# Shaping an antibody Fv against chloroplast translation initiation factor IF-1

The binder covers a stretch of β-sheet and its adjoining loops on chloroplastic translation initiation factor IF-1 from Pentapetalae. Nonpolar and aromatic side chains lie among arginines on the strands, with a largely polar loop alongside and a helix at the edge. Every structure and outcome described here is computed, not measured.

Target sequence: MKEQKWTHEGFITESLPNGMFRVRLDNEDLILGYVSGKIRRSFIRILPGDKVKIEVSRYDSSRGRIIYRLRNKDSKD

Starting Fv: VH: EVQLQQSGPELVKPGASVKMSCKASGYTKGFKSVNWVKQSHGKSLEWIGRILIENGETFYNQKFKGKATLTVDKSSRTAHMELRSLTSADSALYFCVRLYNLNGDIDYYWGQGTTVTVSS VL: DILLTQSPAILSVSPGERVSFSCRASQSIDPLLHWYQQRTNGSPRLVIKYVSTLASGIPSRFSGSGSGTDFTLSINSVESEDIADYYCQQDDELPLTFGGGTKLEIK

Structure prediction before any mutation:
Amino acid sequence: MKEQKWTHEGFITESLPNGMFRVRLDNEDLILGYVSGKIRRSFIRILPGDKVKIEVSRYDSSRGRIIYRLRNKDSKD
Amino acid sequence: EVQLQQSGPELVKPGASVKMSCKASGYTKGFKSVNWVKQSHGKSLEWIGRILIENGETFYNQKFKGKATLTVDKSSRTAHMELRSLTSADSALYFCVRLYNLNGDIDYYWGQGTTVTVSS
Amino acid sequence: DILLTQSPAILSVSPGERVSFSCRASQSIDPLLHWYQQRTNGSPRLVIKYVSTLASGIPSRFSGSGSGTDFTLSINSVESEDIADYYCQQDDELPLTFGGGTKLEIK
């Protein structure tokens, strides 16, 4: 049986050493975020205040893999 | 300070079962799961499984499915592992390892281990 | 399963020397790699978490580095209390797996 993973949204509250971040999820939980290999190559682009999509495993919800940074979207365009 | 207390050593006959315990004392807020690890005589470490404290959901290493059963009693803050159909290959030191996470500060606390000896 | 290969099996050094422990993974796992110390008759103790983060209460002479599949634990000036077995452990996917260990001896 394949490990279940859930996708959440959150924002970066703090940059940590080694490509890790403290992330506040939309349910107010504060977890450890680590970057995917894809985002690691673009590491300068993730800063406190950024919104992210993060993948969290069912077996350990205290941390998640940051999949990508979410763009702000205004309804005007 | 957090302390993990595992039950004492077990000397058992082949074919029997053993149930060992792991109790947390002190400040326990932030504990999310209990893992069990087997250390064999050659010092190799094998993960047996994980049980989530909140809901009792279990995840087993396929090697130990049918061998190990994990349970947790949330009210007494005690986790248990039962090993069944014991053979000499099950003689080992068994650790409980509690995952601690409070606000993204992650740590792992290890118990002192429970020695299981299966007599030949 | 993710295989972790530690080398060498034994490191024998003099007090005050720098020592490095190697761990190689069968697939990319960074940053989900941890290092443990286990003294004789003791329980494993977390030394380095997430490749390079020093665990609470661990002396600053310990450090970790690496990426992808190759990881290193270092002690920059070995002390007698550092005599122990050292294990790497991956936390990227189930089942969790450990390396075979490296024994540190001091002459």

Numbering is sequential along each chain and follows no antibody scheme. Each variant is built on and compared with the template, the best design so far.

## 1. Heavy-chain L52K and G104M, light-chain Y50E

This variant ranks worse than the starting design. Light-chain Y50, in CDR-L2, lies against target M20 and L32, whereas glutamate reaches only M20 and may suit this nonpolar patch poorly. Heavy-chain K52 trades packing on target Y59 for a hydrogen bond to the target R58 backbone, and heavy-chain M104 only grazes the sheet. Any of the three could contribute.

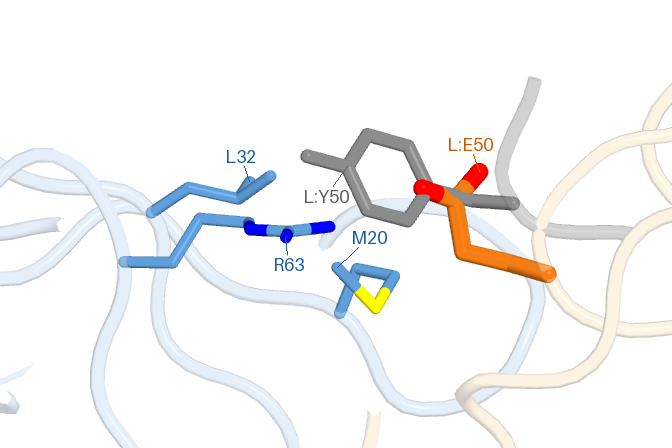
Light-chain Y50E near target M20, L32 and R63, with the old side chain gray, the new one orange and target residues blue. Here and below, any dashes link polar atoms that lie close in one sampled model; the text counts only contacts that most of the models share.

## 2. Heavy-chain G104D, light-chain D92N

The modelled interaction gets much weaker, and no reliable binding pose emerges. Heavy-chain G104, in CDR-H3, sits close to target R22, L30, I31 and L32, so aspartate may force a charge against mostly nonpolar groups. Light-chain D92 only brushes target Y59, but its replacement cannot be ruled out as a cause.

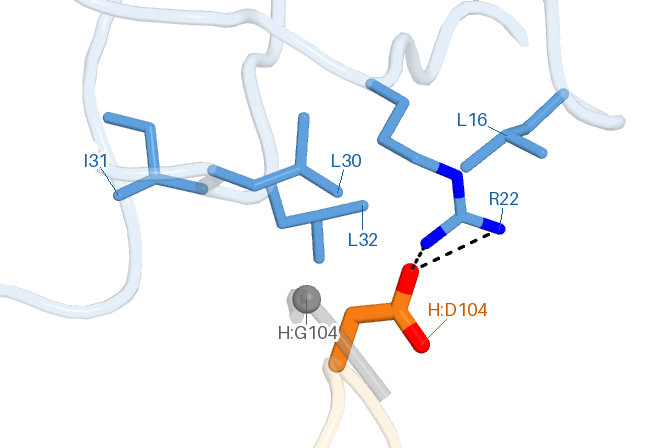
Heavy-chain G104D with target L16, R22, L30, I31 and L32.

## 3. Heavy-chain L52I and I106T

The pair is predicted to be neutral. Heavy-chain I52 rests on target Y59 just as leucine does. The smaller, more polar heavy-chain T106 gives up most of isoleucine's contact with target L32, apparently at little cost.

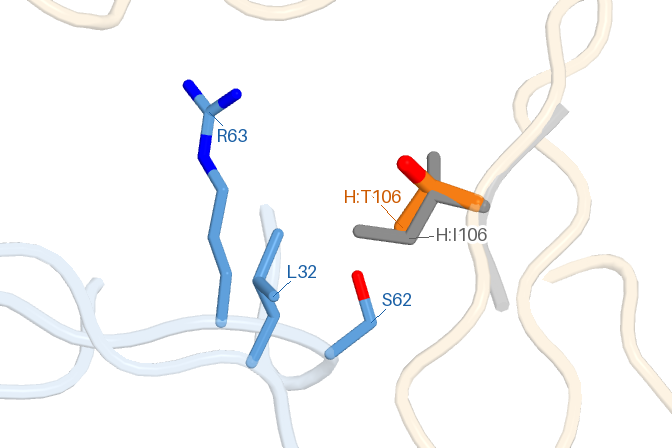
Heavy-chain I106T beside target L32, S62 and R63.

## 4. Heavy-chain N101T, light-chain E93I

The ranking is essentially unchanged. Heavy-chain N101 hydrogen-bonds to the side chain and backbone of target S62, while threonine merely packs there. Light-chain I93 loses a faint contact with target Y59. A new salt bridge between light-chain D30 and target R40 may compensate.

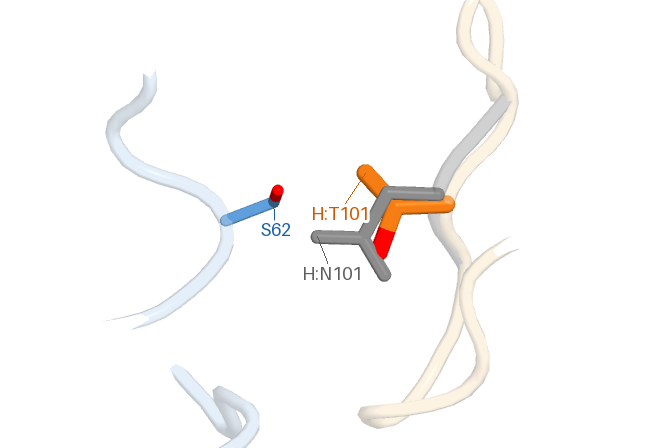
Heavy-chain N101T next to target S62.

## 5. Light-chain D91G and E93S

This design is predicted to bind worse, and its placement on the target is uncertain. Light-chain D91, in CDR-L3, packs against target R63 and holds it through a salt bridge and a backbone hydrogen bond. Removing that side chain seems likelier to matter than changing the peripheral light-chain E93, though the two are not separated.

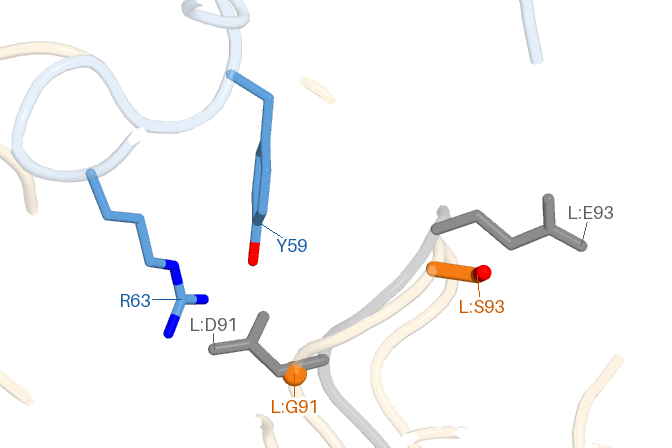
Light-chain D91G and E93S with target Y59 and R63.

## 6. Light-chain D30N

No real change in affinity is expected. Light-chain D30, in CDR-L1, has no steady partner in the template, and asparagine just skims target N18 and R40. The charge appears dispensable at this stage.

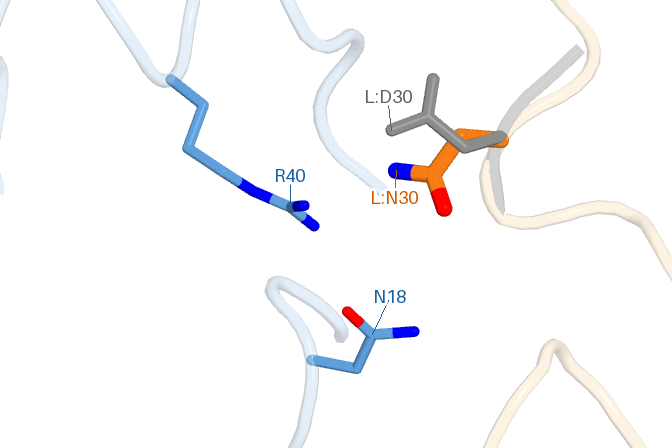
Light-chain D30N near target N18 and R40.

## 7. Heavy-chain E57I and N101S, light-chain D91G

The combination is predicted to be deleterious. Light-chain G91 keeps the backbone hydrogen bond to target R63 but cannot form the salt bridge. Heavy-chain I57 likewise gives up a salt bridge to target R58 and settles on target Y59, from which heavy-chain R50 and light-chain L94 disengage. Heavy-chain S101 touches target S62 without hydrogen bonding. These losses plausibly add up.

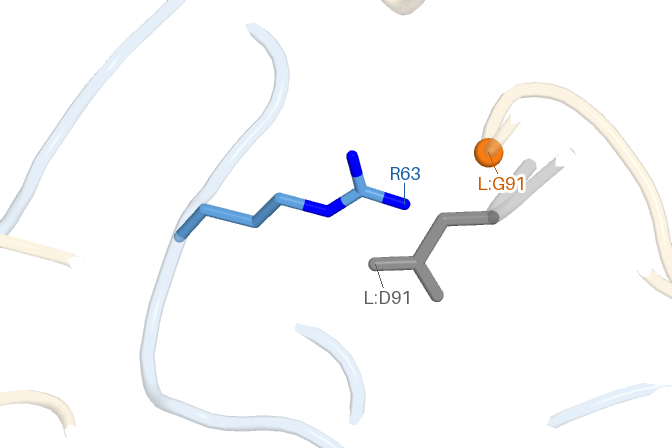
Light-chain D91G beside target R63.

## 8. Heavy-chain E57I and N101V

This variant ranks level with the template. Heavy-chain I57 makes no lasting contact, and heavy-chain V101 retains only the packing on target S62. Neither the target R58 salt bridge nor these hydrogen bonds to target S62 look essential, although light-chain D30 again pairs with target R40.

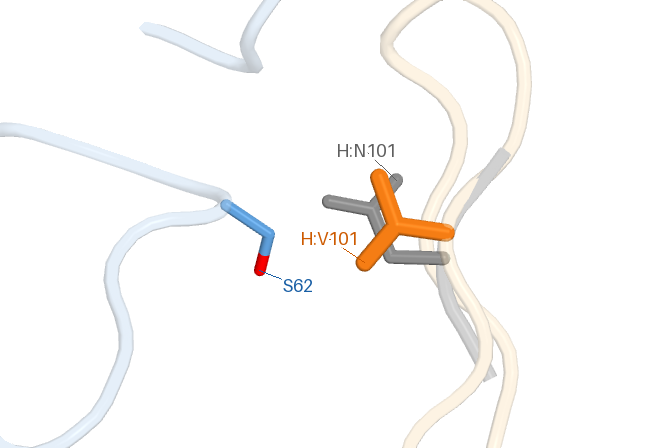
Heavy-chain N101V next to target S62.

## 9. Heavy-chain E57I, light-chain E93S

Together these substitutions are expected to reduce affinity. Light-chain S93 has no steady contact. Heavy-chain I57 moves from target R58 onto Y59, and heavy-chain R50 loses its packing and hydrogen bond there. That rearrangement also occurs in variant 7 but not in variant 8, so it may matter more than the missing salt bridge.

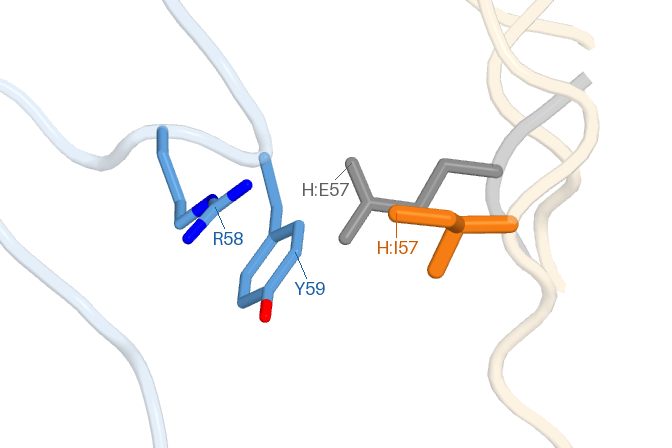
Heavy-chain E57I with target R58 and Y59.

## 10. Heavy-chain N101Q and I106V

The modelled interaction gets stronger. Heavy-chain Q101 still packs on target S62, but now hydrogen-bonds to the backbone of target L30, plausibly because glutamine reaches farther than asparagine. Heavy-chain V106 preserves the contact with target L32. Their separate effects are unknown, and both enter the template.

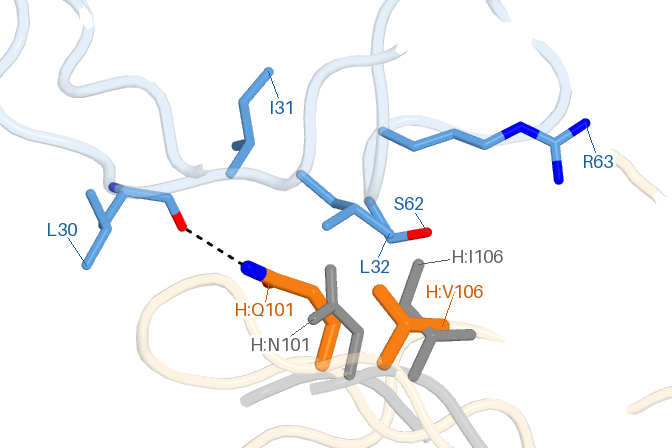
Heavy-chain N101Q and I106V with target L30, I31, L32, S62 and R63.

## 11. Heavy-chain G56D and G104A, light-chain P31M

This variant ranks better, and all three substitutions are carried forward. Heavy-chain A104 replaces glycine's backbone hydrogen bond to target L30 with packing on target R22 and L32. A methyl group may fill a space that suits methionine or aspartate less well.

Light-chain M31 loses proline's packing on target M20 and Y34, but light-chain D30 moves onto Y34 and light-chain T53 hydrogen-bonds to target N18. Heavy-chain position 56 has no steady contact before or after. No single substitution can be credited.

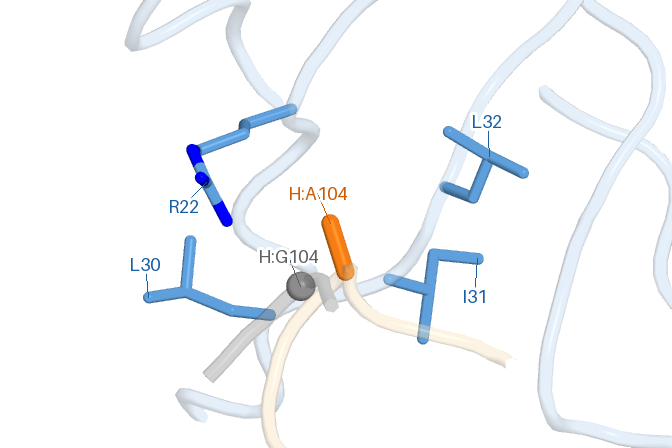
Heavy-chain G104A among target R22, L30, I31 and L32.

## 12. Heavy-chain L99Y and N103D, light-chain D91G

Binding is predicted to be far worse, with no dependable pose. Heavy-chain L99 lies just off target D60 and S62, where tyrosine could be too bulky. Heavy-chain D103 puts a charge where asparagine packs on target L30, and light-chain G91 removes the side chain paired with target R63. These explanations remain untested individually.

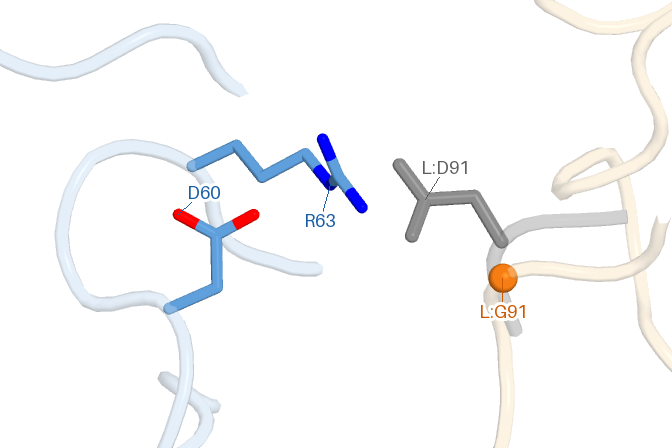
Light-chain D91G near target D60 and R63.

## 13. Heavy-chain L99Q

This substitution is predicted to be beneficial and joins the template. Leucine hardly touches target D60 and S62, whereas glutamine hydrogen-bonds to both. Its amide can donate and accept hydrogen bonds, which probably suits this polar loop. Nearby, heavy-chain K32 gains a hydrogen bond to target S61 and heavy-chain R50 packs on target D60, although CDR-H3 loses some packing on target L30 and L32.

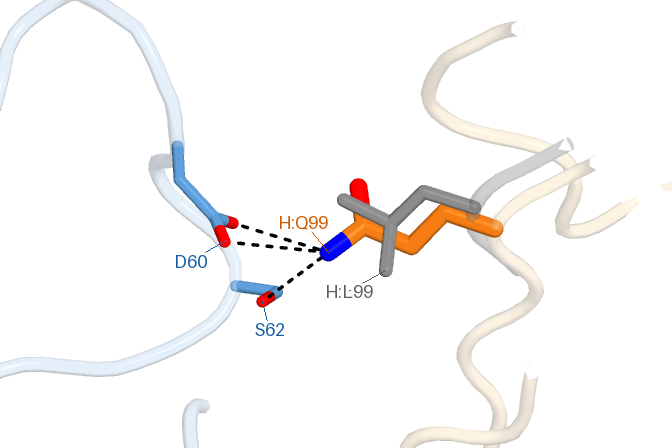
Heavy-chain L99Q with target D60 and S62.

## 14. Light-chain D91E

The predicted effect is neutral, so aspartate stays. Glutamate loses the salt bridge to target R63 but keeps the backbone hydrogen bond and adds one to target Y59. Either acid sits near the like charge of target D60. The salt bridge itself therefore seems replaceable.

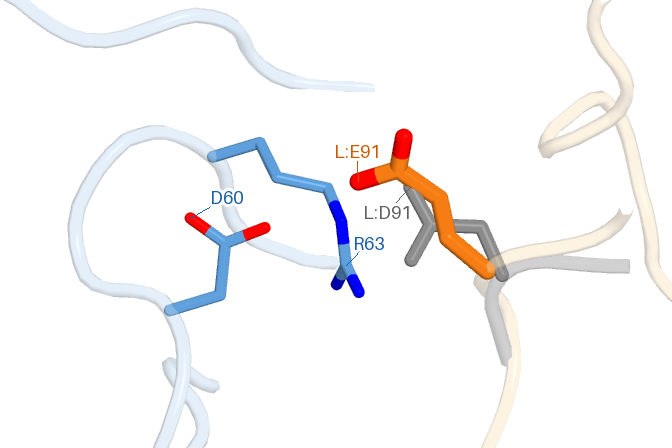
Light-chain D91E beside target D60 and R63.

## 15. Light-chain Y50P

This variant ranks far worse. Tyrosine covers target M20 and L32, while proline scarcely reaches M20. Heavy-chain contacts with target R22, D60 and S61 also disappear. Lost nonpolar coverage is a likely cause, and proline may distort CDR-L2 as well.

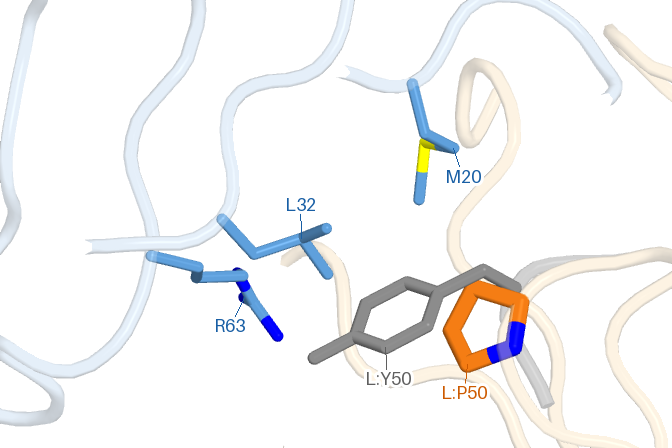
Light-chain Y50P with target M20, L32 and R63.

## 16. Light-chain Y50R, D92E and L94M

The modelled interaction gets weaker. Light-chain R50 still packs on target M20 and L32, though its charge may be unwelcome there. Light-chain E92 loses the backbone hydrogen bond to target Y59, while light-chain M94 keeps leucine's packing on that ring. Light-chain D30 also lets go of target Y34 and R65, so the cause cannot be pinned to one position.

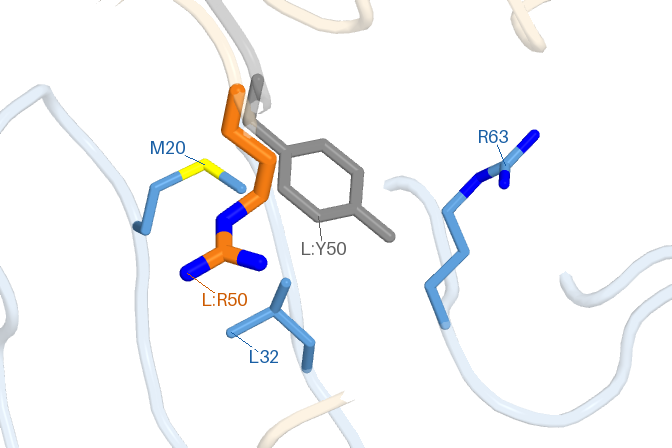
Light-chain Y50R with target M20, L32 and R63.

## The resulting design

The best design is variant 13, carrying heavy-chain G56D, L99Q, N101Q, G104A and I106V with light-chain P31M. It ranks far better than the start, and its interface is predicted with confidence.

Final Fv: VH: EVQLQQSGPELVKPGASVKMSCKASGYTKGFKSVNWVKQSHGKSLEWIGRILIENDETFYNQKFKGKATLTVDKSSRTAHMELRSLTSADSALYFCVRQYQLNADVDYYWGQGTTVTVSS VL: DILLTQSPAILSVSPGERVSFSCRASQSIDMLLHWYQQRTNGSPRLVIKYVSTLASGIPSRFSGSGSGTDFTLSINSVESEDIADYYCQQDDELPLTFGGGTKLEIK

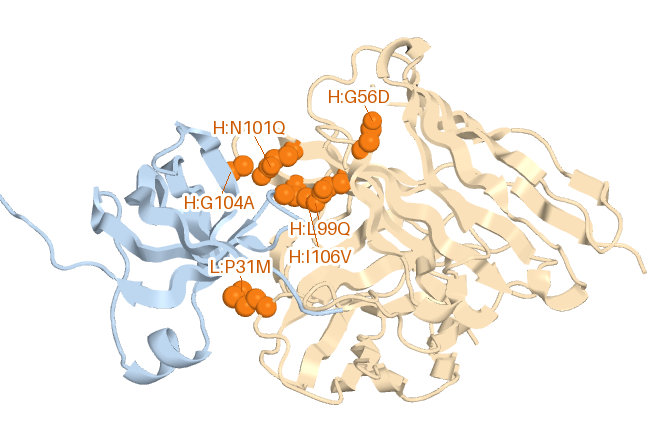
The final complex, with the target pale blue, the binder pale orange and side chains that differ from the start as orange spheres.

## What this target wants

On the sheet, the predictions favor tyrosine at light-chain 50 over target M20 and L32, and a small nonpolar residue at heavy-chain 104 against target R22, L30 and I31. Along the loop, they favor glutamine at heavy-chain 99 for target D60 and S62, and at heavy-chain 101, where the gain comes together with valine at 106.

Target Y59 is held by heavy-chain R50 and F59 and light-chain D92 and L94. Target R63 is best met by an acid at light-chain 91, either aspartate or glutamate. Heavy-chain E57 and light-chain D30 pair with target R58 and R65, though each tolerates replacement in an earlier variant.

The clearest thing to avoid is proline at light-chain 50. On the weaker evidence of combined substitutions, the predictions also disfavor charge at that position, glycine at light-chain 91, tyrosine at heavy-chain 99, methionine at heavy-chain 104, and aspartate at heavy-chain 103 or 104.